Side-chain substitutions in a minibinder against NIF3

The binder covers a surface formed by two helices and an adjoining loop of the NGG1p interacting factor NIF3 from Candidatus Lambdaproteobacteria. This surface mixes nonpolar side chains with charged and polar ones, and the 85-residue minibinder meets it with its first and fourth helices. All structures and effects here are computed, and none has been confirmed by experiment.

Target sequence: MVKLICYCPPEAEELILQTLGDLGVGQFGLYDHWSLSSEVTETFRPLEGANPSKGKLGRLSRVQSRRLEFQCAKADYLRLVEAIKQVHPYQTPAIEVWALLYP

Starting binder sequence: SGNRVLSAREMRYYKTVINKFIQSIAKFVDTSEFVKMLKEAKSAAQLAKVVRKMYEKLKASGHDSENAFLLKLLLRILERLLLAQ

A model of the two together, with the target as the first chain:
């Protein structure tokens, strides 16, 4: 199993959750579409040449984002990362994949 | 379901995502009509019309197996947009 973590703006959250759930993510016994989420503050400074959807060039920005956590089979993570990218508003979304030693 | 107007943030989000789909299907179908329709869209209903036409054209292209994934995602987006109108 791997932990799959995605950071997104609030308006993208529901479609990402539904997309991954429809692909079989979060199925545990009599439940499906299971995920964990939290609110986080992203901090960044857009550099010259950026075309930011948030923040201003040369200024340190703080924006509220959603941190979405999923669990999936190791064999599936590339397919799921590509699915997230397809429905994510950013060109290069922050996505992490972590190997799970336990459960 | 809700019949609500999309916020400016939601409209920008959907336009960005639908444009990603336009780029992904461009090697299978001519997308020039979708680019124009997307630019002019101002409501969830108009966005749903774009997505529905994209789905139908991609499905009609004869590349269903290669695009099963994109077709499934297009239907999910369509469902979201229909719930929002």
């Amino acid at each position: 199993m791997v932990k799959l973590i995605c950071y997104c703006p609030p308006e993208a959250e529901e479609l990402i959750l539904q997309t991954l759930g429809d692909l079989g993510v979060g199925q545990f016994g009599l439940y499906d579409h299971w995920s964990l989420s939290s609110e986080v503050t992203e901090t960044f400074r857009p550099l010259e040449g950026a075309n930011p959807s948030k923040g201003k060039l040369g200024r340190l920005s703080r924006v509220q984002s959603r941190r979405l956590e999923f669990q999936c089979a190791k064999a599936d993570y590339l397919r799921l990362v590509e699915a997230i990218k397809q429905v994510h508003p950013y060109q290069t979304p922050a996505i992490e994949v972590w190997a799970l030693l336990y459960p | 379901s809700g019949n609500r107007v999309l916020s400016a943030r939601e409209m920008r989000y959907y336009k960005t995502v639908i444009n990603k789909f336009i780029q992904s299907i461009a090697k299978f179908v001519d997308t020039s009509e979708f680019v124009k329709m997307l630019k002019e869209a101002k409501s969830a209903a108009q966005l749903a019309k774009v997505v529905r036409k994209m789905y139908e054209k991609l499905k009609a292209s004869g590349h269903d197996s290669e695009n099963a994934f994109l077709l499934k995602l297009l239907l999910r987006i369509l469902e979201r947009l229909l719930l929002a109108q």

At the outset, binder helix 1 lies across target V87 and the loop from H88 to Y90, while helix 4 follows the target helix bearing L15, T19 and L23. Each mutant is compared with the parent, meaning the best design up to that point.

The mutant V35P/L70F/L81H is predicted to be favorable for binding. Binder L70 touches only target Q86, whereas the larger F70 also reaches T19, A83 and V87, spanning both target helices. Positions 35 and 81 make no steady contact before or after. The ring is the likeliest source of the gain, although it is not tested alone, and binder K20 and S24 each give up a hydrogen bond. All three substitutions are carried forward.

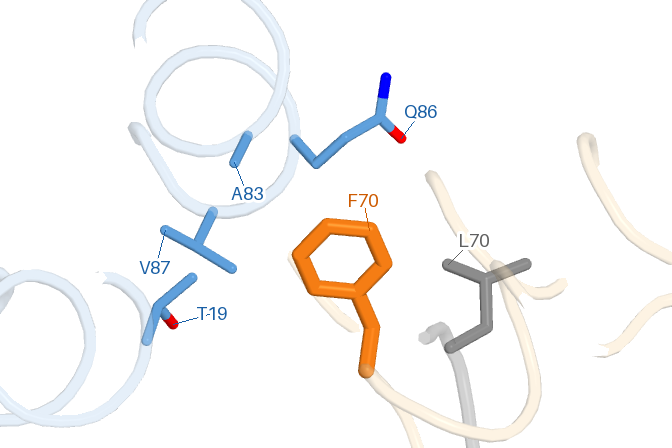
L70F beside target T19, A83, Q86 and V87, with the old binder laid onto the new pose, the old side chain gray, the new one orange and target residues blue. Throughout, dashed lines are the polar contacts of just the one model drawn; a bond that most other predictions lack is treated as absent in the text.

With Y14F/T31V/Q46E, the binder is expected to hold the target about as tightly as the parent does. These positions, in helix 1, a loop and helix 3, have no lasting contact with the target in either form. The parent stays.

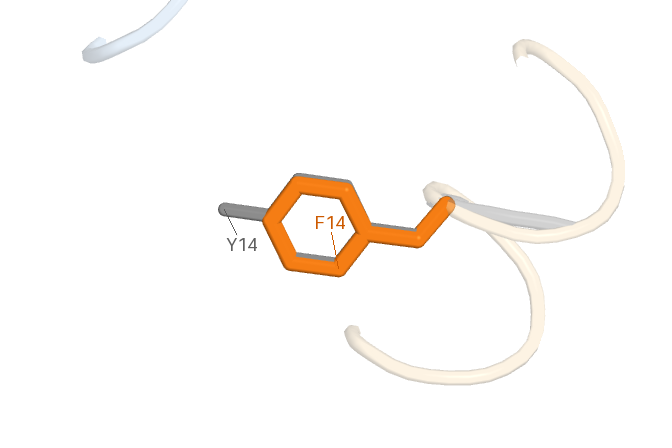
Y14F, with no target residue close enough to be drawn.

For S32K/F69L/F70L, the prediction is reduced binding. In helix 4, F69 rests against target D22 and L23, but L69 only grazes L23. L70 keeps target A83 and Q86 while losing T19 and V87, and loop position 32 remains out of contact. The smaller leucines probably cover this surface less fully, though their effects cannot be separated. The mutant is dropped.

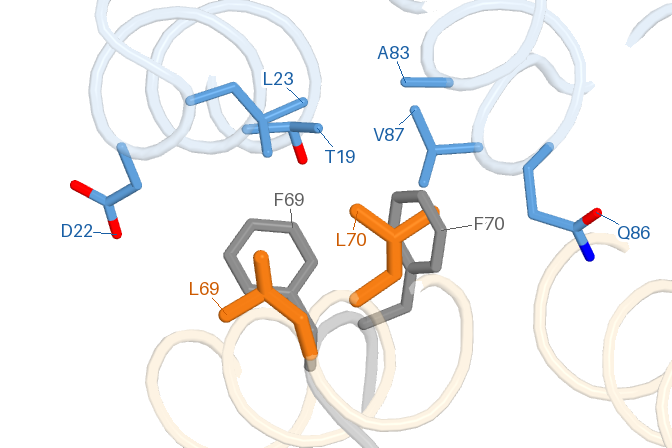
F70L and F69L with target T19, D22, L23, A83, Q86 and V87.

There is reason to expect that Y14F alone makes binding neither stronger nor weaker. Neither ring engages the target, so the hydroxyl has no evident role at the interface. The parent is unchanged.

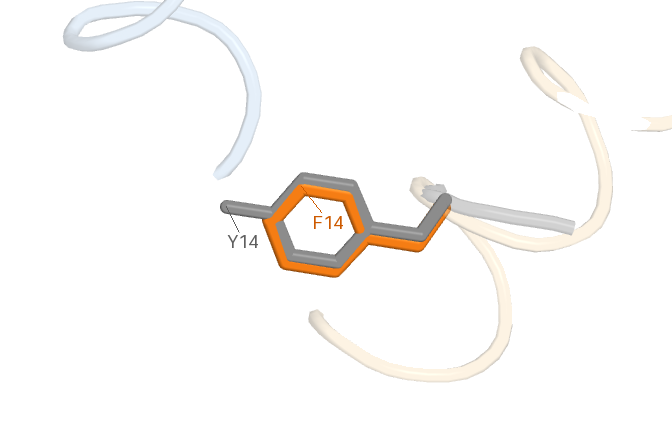
Y14F as a single substitution, with no target residue near enough to show.

F69Y is predicted to be strongly unfavorable. The parent's phenylalanine lies against target D22 and L23, but with tyrosine the binder cannot be placed reliably on the target. No trustworthy contacts remain to explain why one added hydroxyl matters so much, and the substitution is rejected.

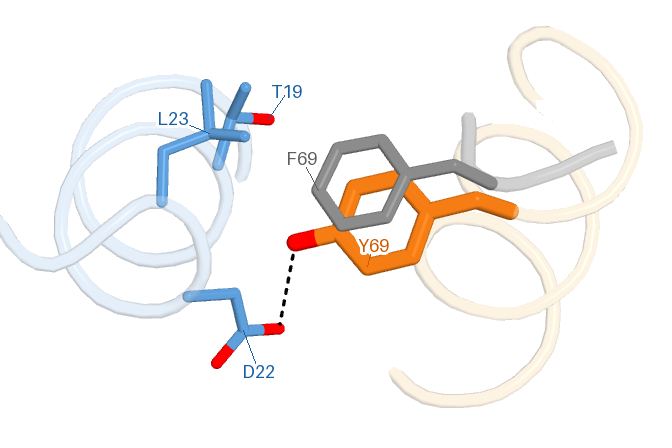
F69Y with target T19, D22 and L23.

Following S32K/L73T/A84S, the binder is expected to bind more tightly. In helix 4, L73 touches target L15, Q18 and T19. The smaller T73 keeps Q18 and forms a hydrogen bond with D22, while binder L74 takes over the contact with L15. Positions 32 and 84 stay out of contact. A hydroxyl plausibly suits the acidic edge of this patch, but the gain belongs to the set, which becomes the parent.

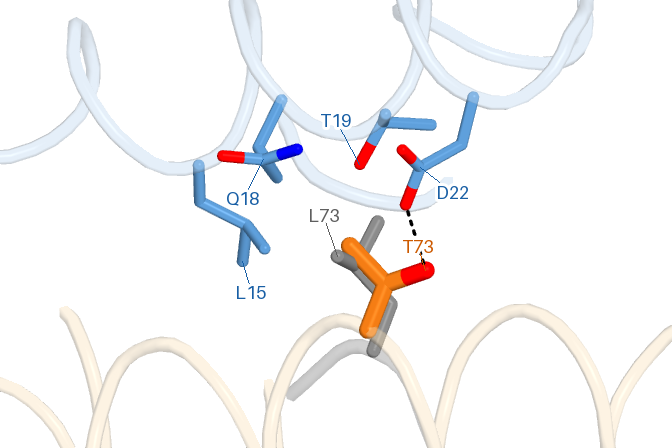
L73T with target L15, Q18, T19 and D22.

The prediction for F69R is enhanced binding. Arginine keeps the contact with target L23, presumably through its aliphatic stem, but leaves D22 and brings its charge close to target R79. That pairing should be repulsive, so the local contacts do not explain the gain. The benefit may lie in helix 1, where binder T16 meets target P89, and K20 and S24 recover hydrogen bonds to the Y90 backbone and Q86. F69R is retained.

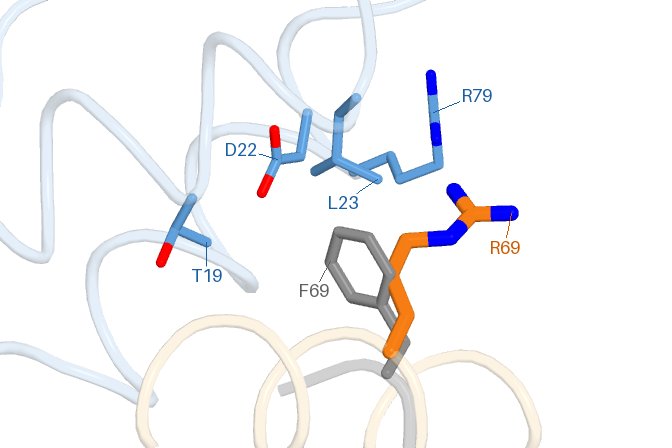
F69R with target T19, D22, L23 and R79.

There is reason to expect that Y13F/F21H/F70K makes binding much weaker. F13 preserves the contacts of Y13 with target E11, A12, L15 and P89, but lacks the hydroxyl that bonds to the V87 backbone. H21 keeps Q86 and loses V87. K70 gains a hydrogen bond to target Q86 but abandons T19 and L23. Lost nonpolar contact is a plausible cause, though no single change can be blamed. The mutant is discarded.

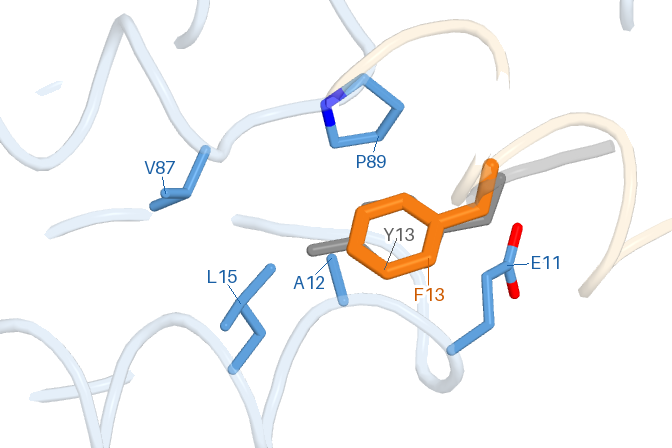
Y13F with target E11, A12, L15, V87 and P89.

F21Y is predicted to be highly unfavorable. F21, in helix 1, sits against target Q86 and V87, whereas tyrosine scarcely reaches either. Binder T16 also leaves target P89, and the bonds from K20 to target Y90 and from S24 to target Q86 disappear. The site seems to have no place for the hydroxyl, which may unseat this stretch of helix. F21 stays.

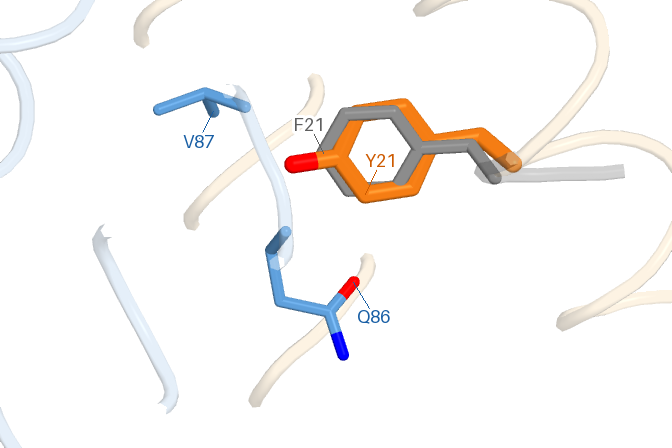
F21Y with target Q86 and V87.

With K72L, the binder is expected to bind more tightly. In the parent, this helix 4 position has no steady target contact, and leucine makes none either, but the binder shifts on the surface. Binder L74 gains target A83 and Q86, F70 trades T19 for R79, and binder R69 moves away from target L23 and the like charge of R79. The benefit appears indirect, arising from a better seating of the helix. K72L joins the parent.

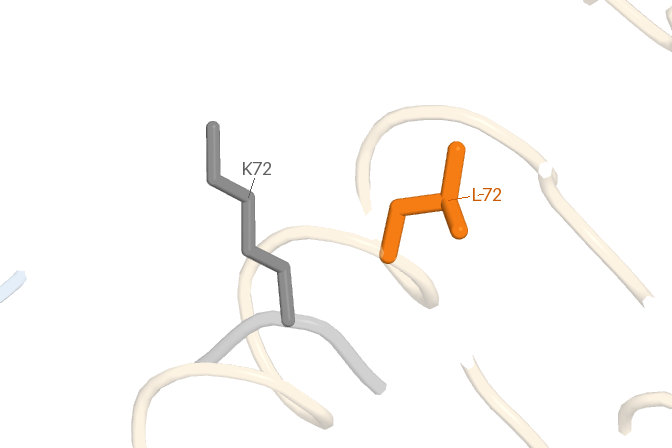
K72L, with the old binder laid onto the new pose and no target residue close enough to be drawn.

For F70M, the prediction is essentially unchanged binding. F70 now touches target L23, R79 and A83, and methionine keeps only R79. In this pose a flexible nonpolar chain seems an adequate substitute, perhaps because binder L74 also covers L23 and A83. The parent keeps F70.

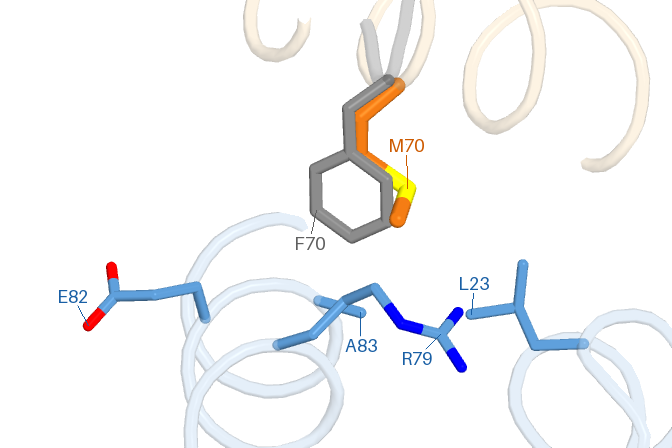
F70M with target L23, R79, E82 and A83.

There is reason to expect far weaker binding from K20Y/F21Y/I77E. The amino group of binder K20 bonds to the backbone of target K85, H88 and Y90, where a helix ends in a loop. Y20 replaces this network with a bond to the P89 backbone, and Y21 loses target V87. E77 gives up the contacts of isoleucine with target T19 and L23 and sets a negative charge beside D22. Each change looks harmful, but F21Y is very costly even alone, so the shares of the others are unknown. None is kept.

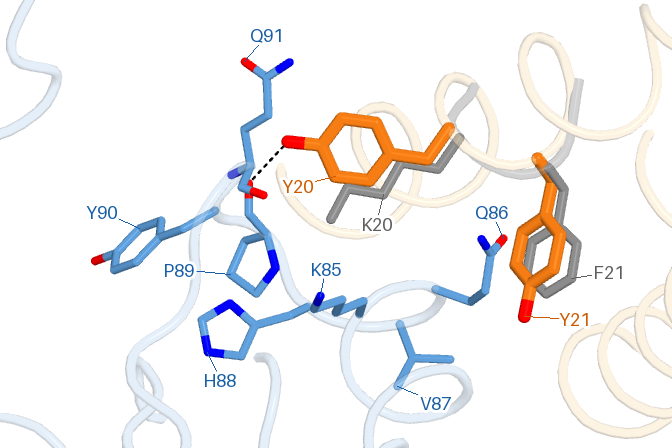
K20Y and F21Y with the target segment from K85 to Q91.

V17M is predicted to be strongly unfavorable. V17, in helix 1, touches target V87, and methionine extends to H88 and P89 as well. The binder shifts, however, and Y13 loses both target L15 and its bond to the V87 backbone, while the backbone of binder K20 releases target Q86. The longer chain probably overfills a tight space, gaining contacts at its neighbors' expense. Valine is retained.

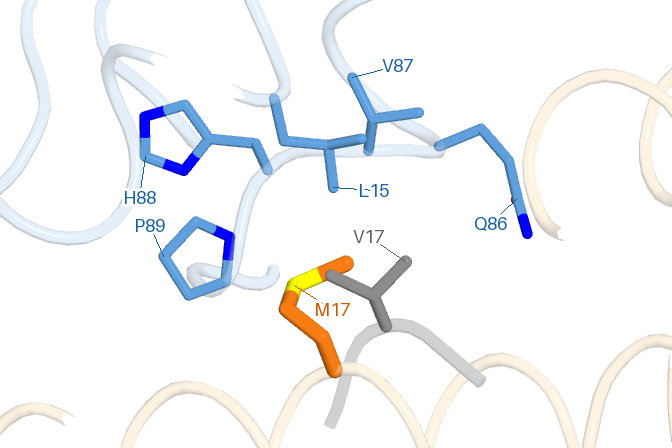
V17M with target L15, Q86, V87, H88 and P89.

Following Y13L/V17L/F21R, the binder is expected to bind much less tightly. The three original helix 1 residues all meet target V87, and replacing them together leaves no dependable model of the complex. Disruption of that cluster is a reasonable inference, but individual effects cannot be read. The parent stands.

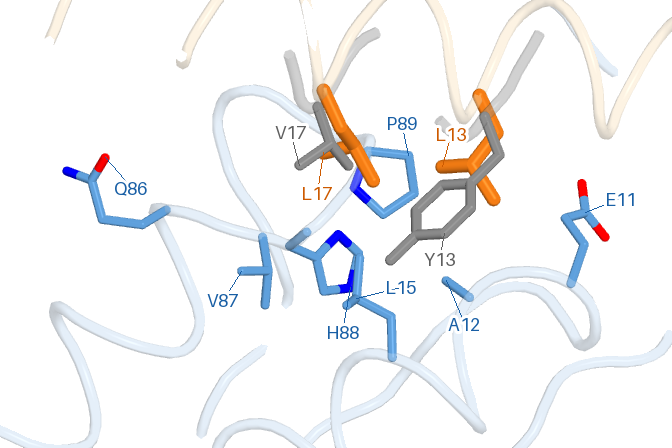
Y13L and V17L with target E11, A12, L15 and Q86 through P89.

The prediction for L78F is sharply reduced binding. L78, in helix 4, rests on target L15, while phenylalanine finds no steady partner. The binder moves, separating T16 from target P89 and breaking the bond from K20 to the Y90 backbone. The ring is probably too bulky to sit where leucine does, and it is not adopted.

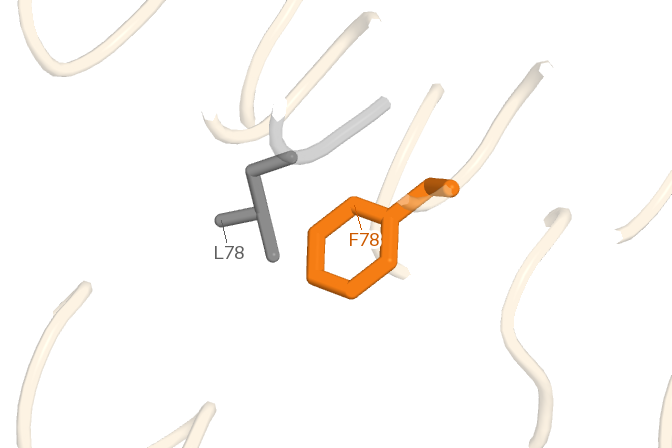
L78F, with the old binder laid onto the new pose and no target residue near enough to show.

There is reason to expect that Y13R leaves binding about the same. Arginine keeps target E11 and P89 but loses A12, L15 and the bond to the V87 backbone. A new salt bridge with E11 appears to compensate, so this site can be served by either ring contact or charge pairing. Y13 remains in the parent.

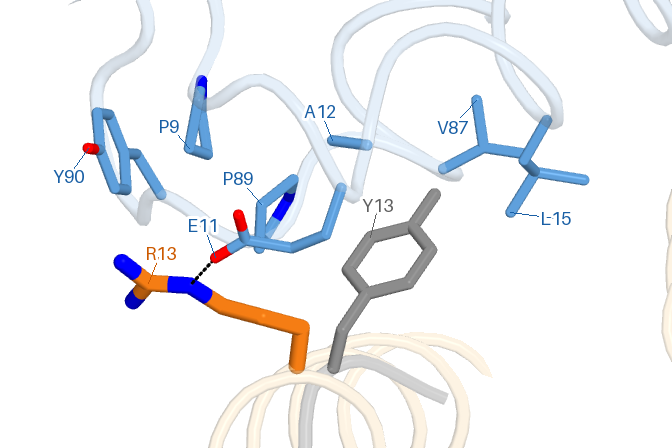
Y13R with target P9, E11, A12, L15, V87, P89 and Y90.

Y14V/R80K/Q85I is predicted to have no appreciable effect. In helix 4, K80 preserves the salt bridge of R80 with target D22, suggesting that either positive group serves. Binder Y14 and Q85 only brush target L15 and E14, respectively, and those contacts vanish at little apparent cost. The parent is unchanged.

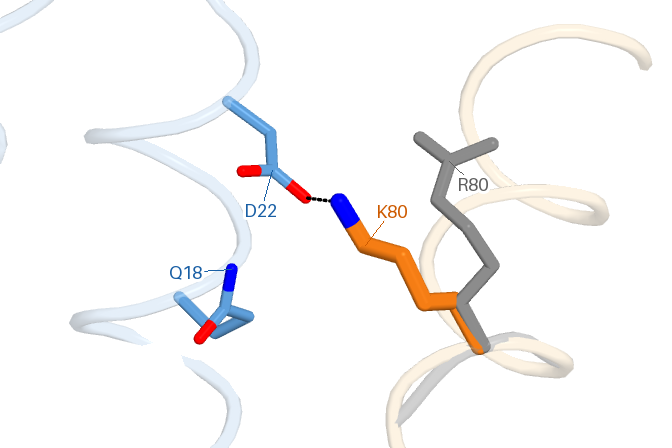
R80K with target Q18 and D22.

With I77M, the binder is expected to bind about as tightly as the parent. Both side chains lie against target T19, D22 and L23, so this helix 4 site seems to accept a branched or an unbranched nonpolar chain. I77 stays.

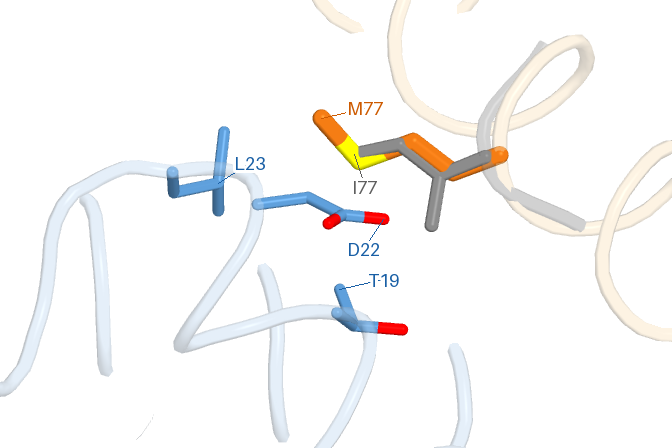
I77M with target T19, D22 and L23.

For Y14V/V17L/Q85R, the prediction is greatly reduced binding. L17 still touches target V87, but binder R9 and T16 lose target E11 and P89, and the K20 backbone loses its bond to Q86. V14 and R85 make no steady contact. Because Y14V is tolerated in the previous triple mutant and V17M is costly alone, crowding at position 17 is the likeliest cause, although Q85R is not excluded. The mutant is set aside.

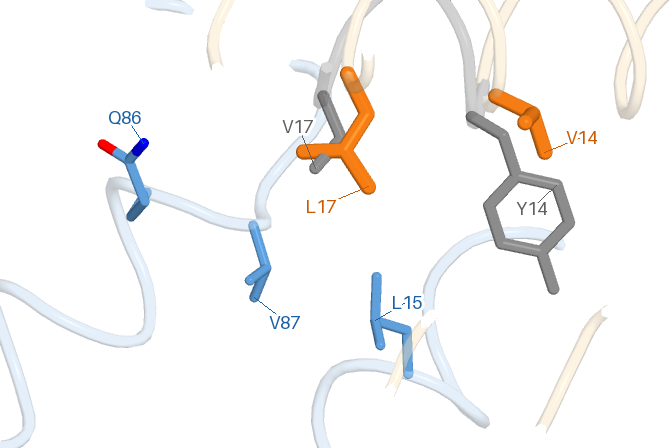
V17L and Y14V with target L15, Q86 and V87.

The best design overall is the parent carrying S32K/V35P/F69R/L70F/K72L/L73T/L81H/A84S. It is predicted to bind far better than the starting design, and its interface is modelled with confidence.

Final binder sequence: SGNRVLSAREMRYYKTVINKFIQSIAKFVDTKEFPKMLKEAKSAAQLAKVVRKMYEKLKASGHDSENARFLLTLLRILERHLLSQ

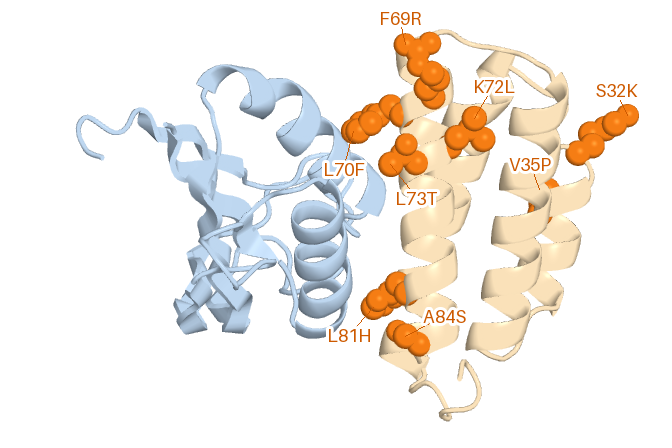
The whole final complex, with the target pale blue, the binder pale orange and the side chains that differ from the start as orange spheres.

On this target, the predictions favor a closely fitted helix 1 around target V87 and the following loop. That means a small valine at binder position 17, phenylalanine at 21, and tyrosine or arginine at 13 beside target E11 and P89. Lysine at 20 and serine at 24 supply hydrogen bonds to the target backbone and Q86, although neither is tested alone.

Along helix 4, the predictions favor nonpolar cover for target L15, T19, L23 and A83: phenylalanine or methionine at binder position 70, leucine at 74 and 78, and isoleucine or methionine at 77. Charge pairs flank this patch, with arginine or lysine at 80 meeting target D22 and binder E66 meeting target R79. Arginine at 69 and leucine at 72 are favored even though neither steadily touches the target in the final model. The changes to avoid are larger side chains at 17 and 78, tyrosine in place of phenylalanine at 21 or 69, and, less certainly, a negative charge beside target D22.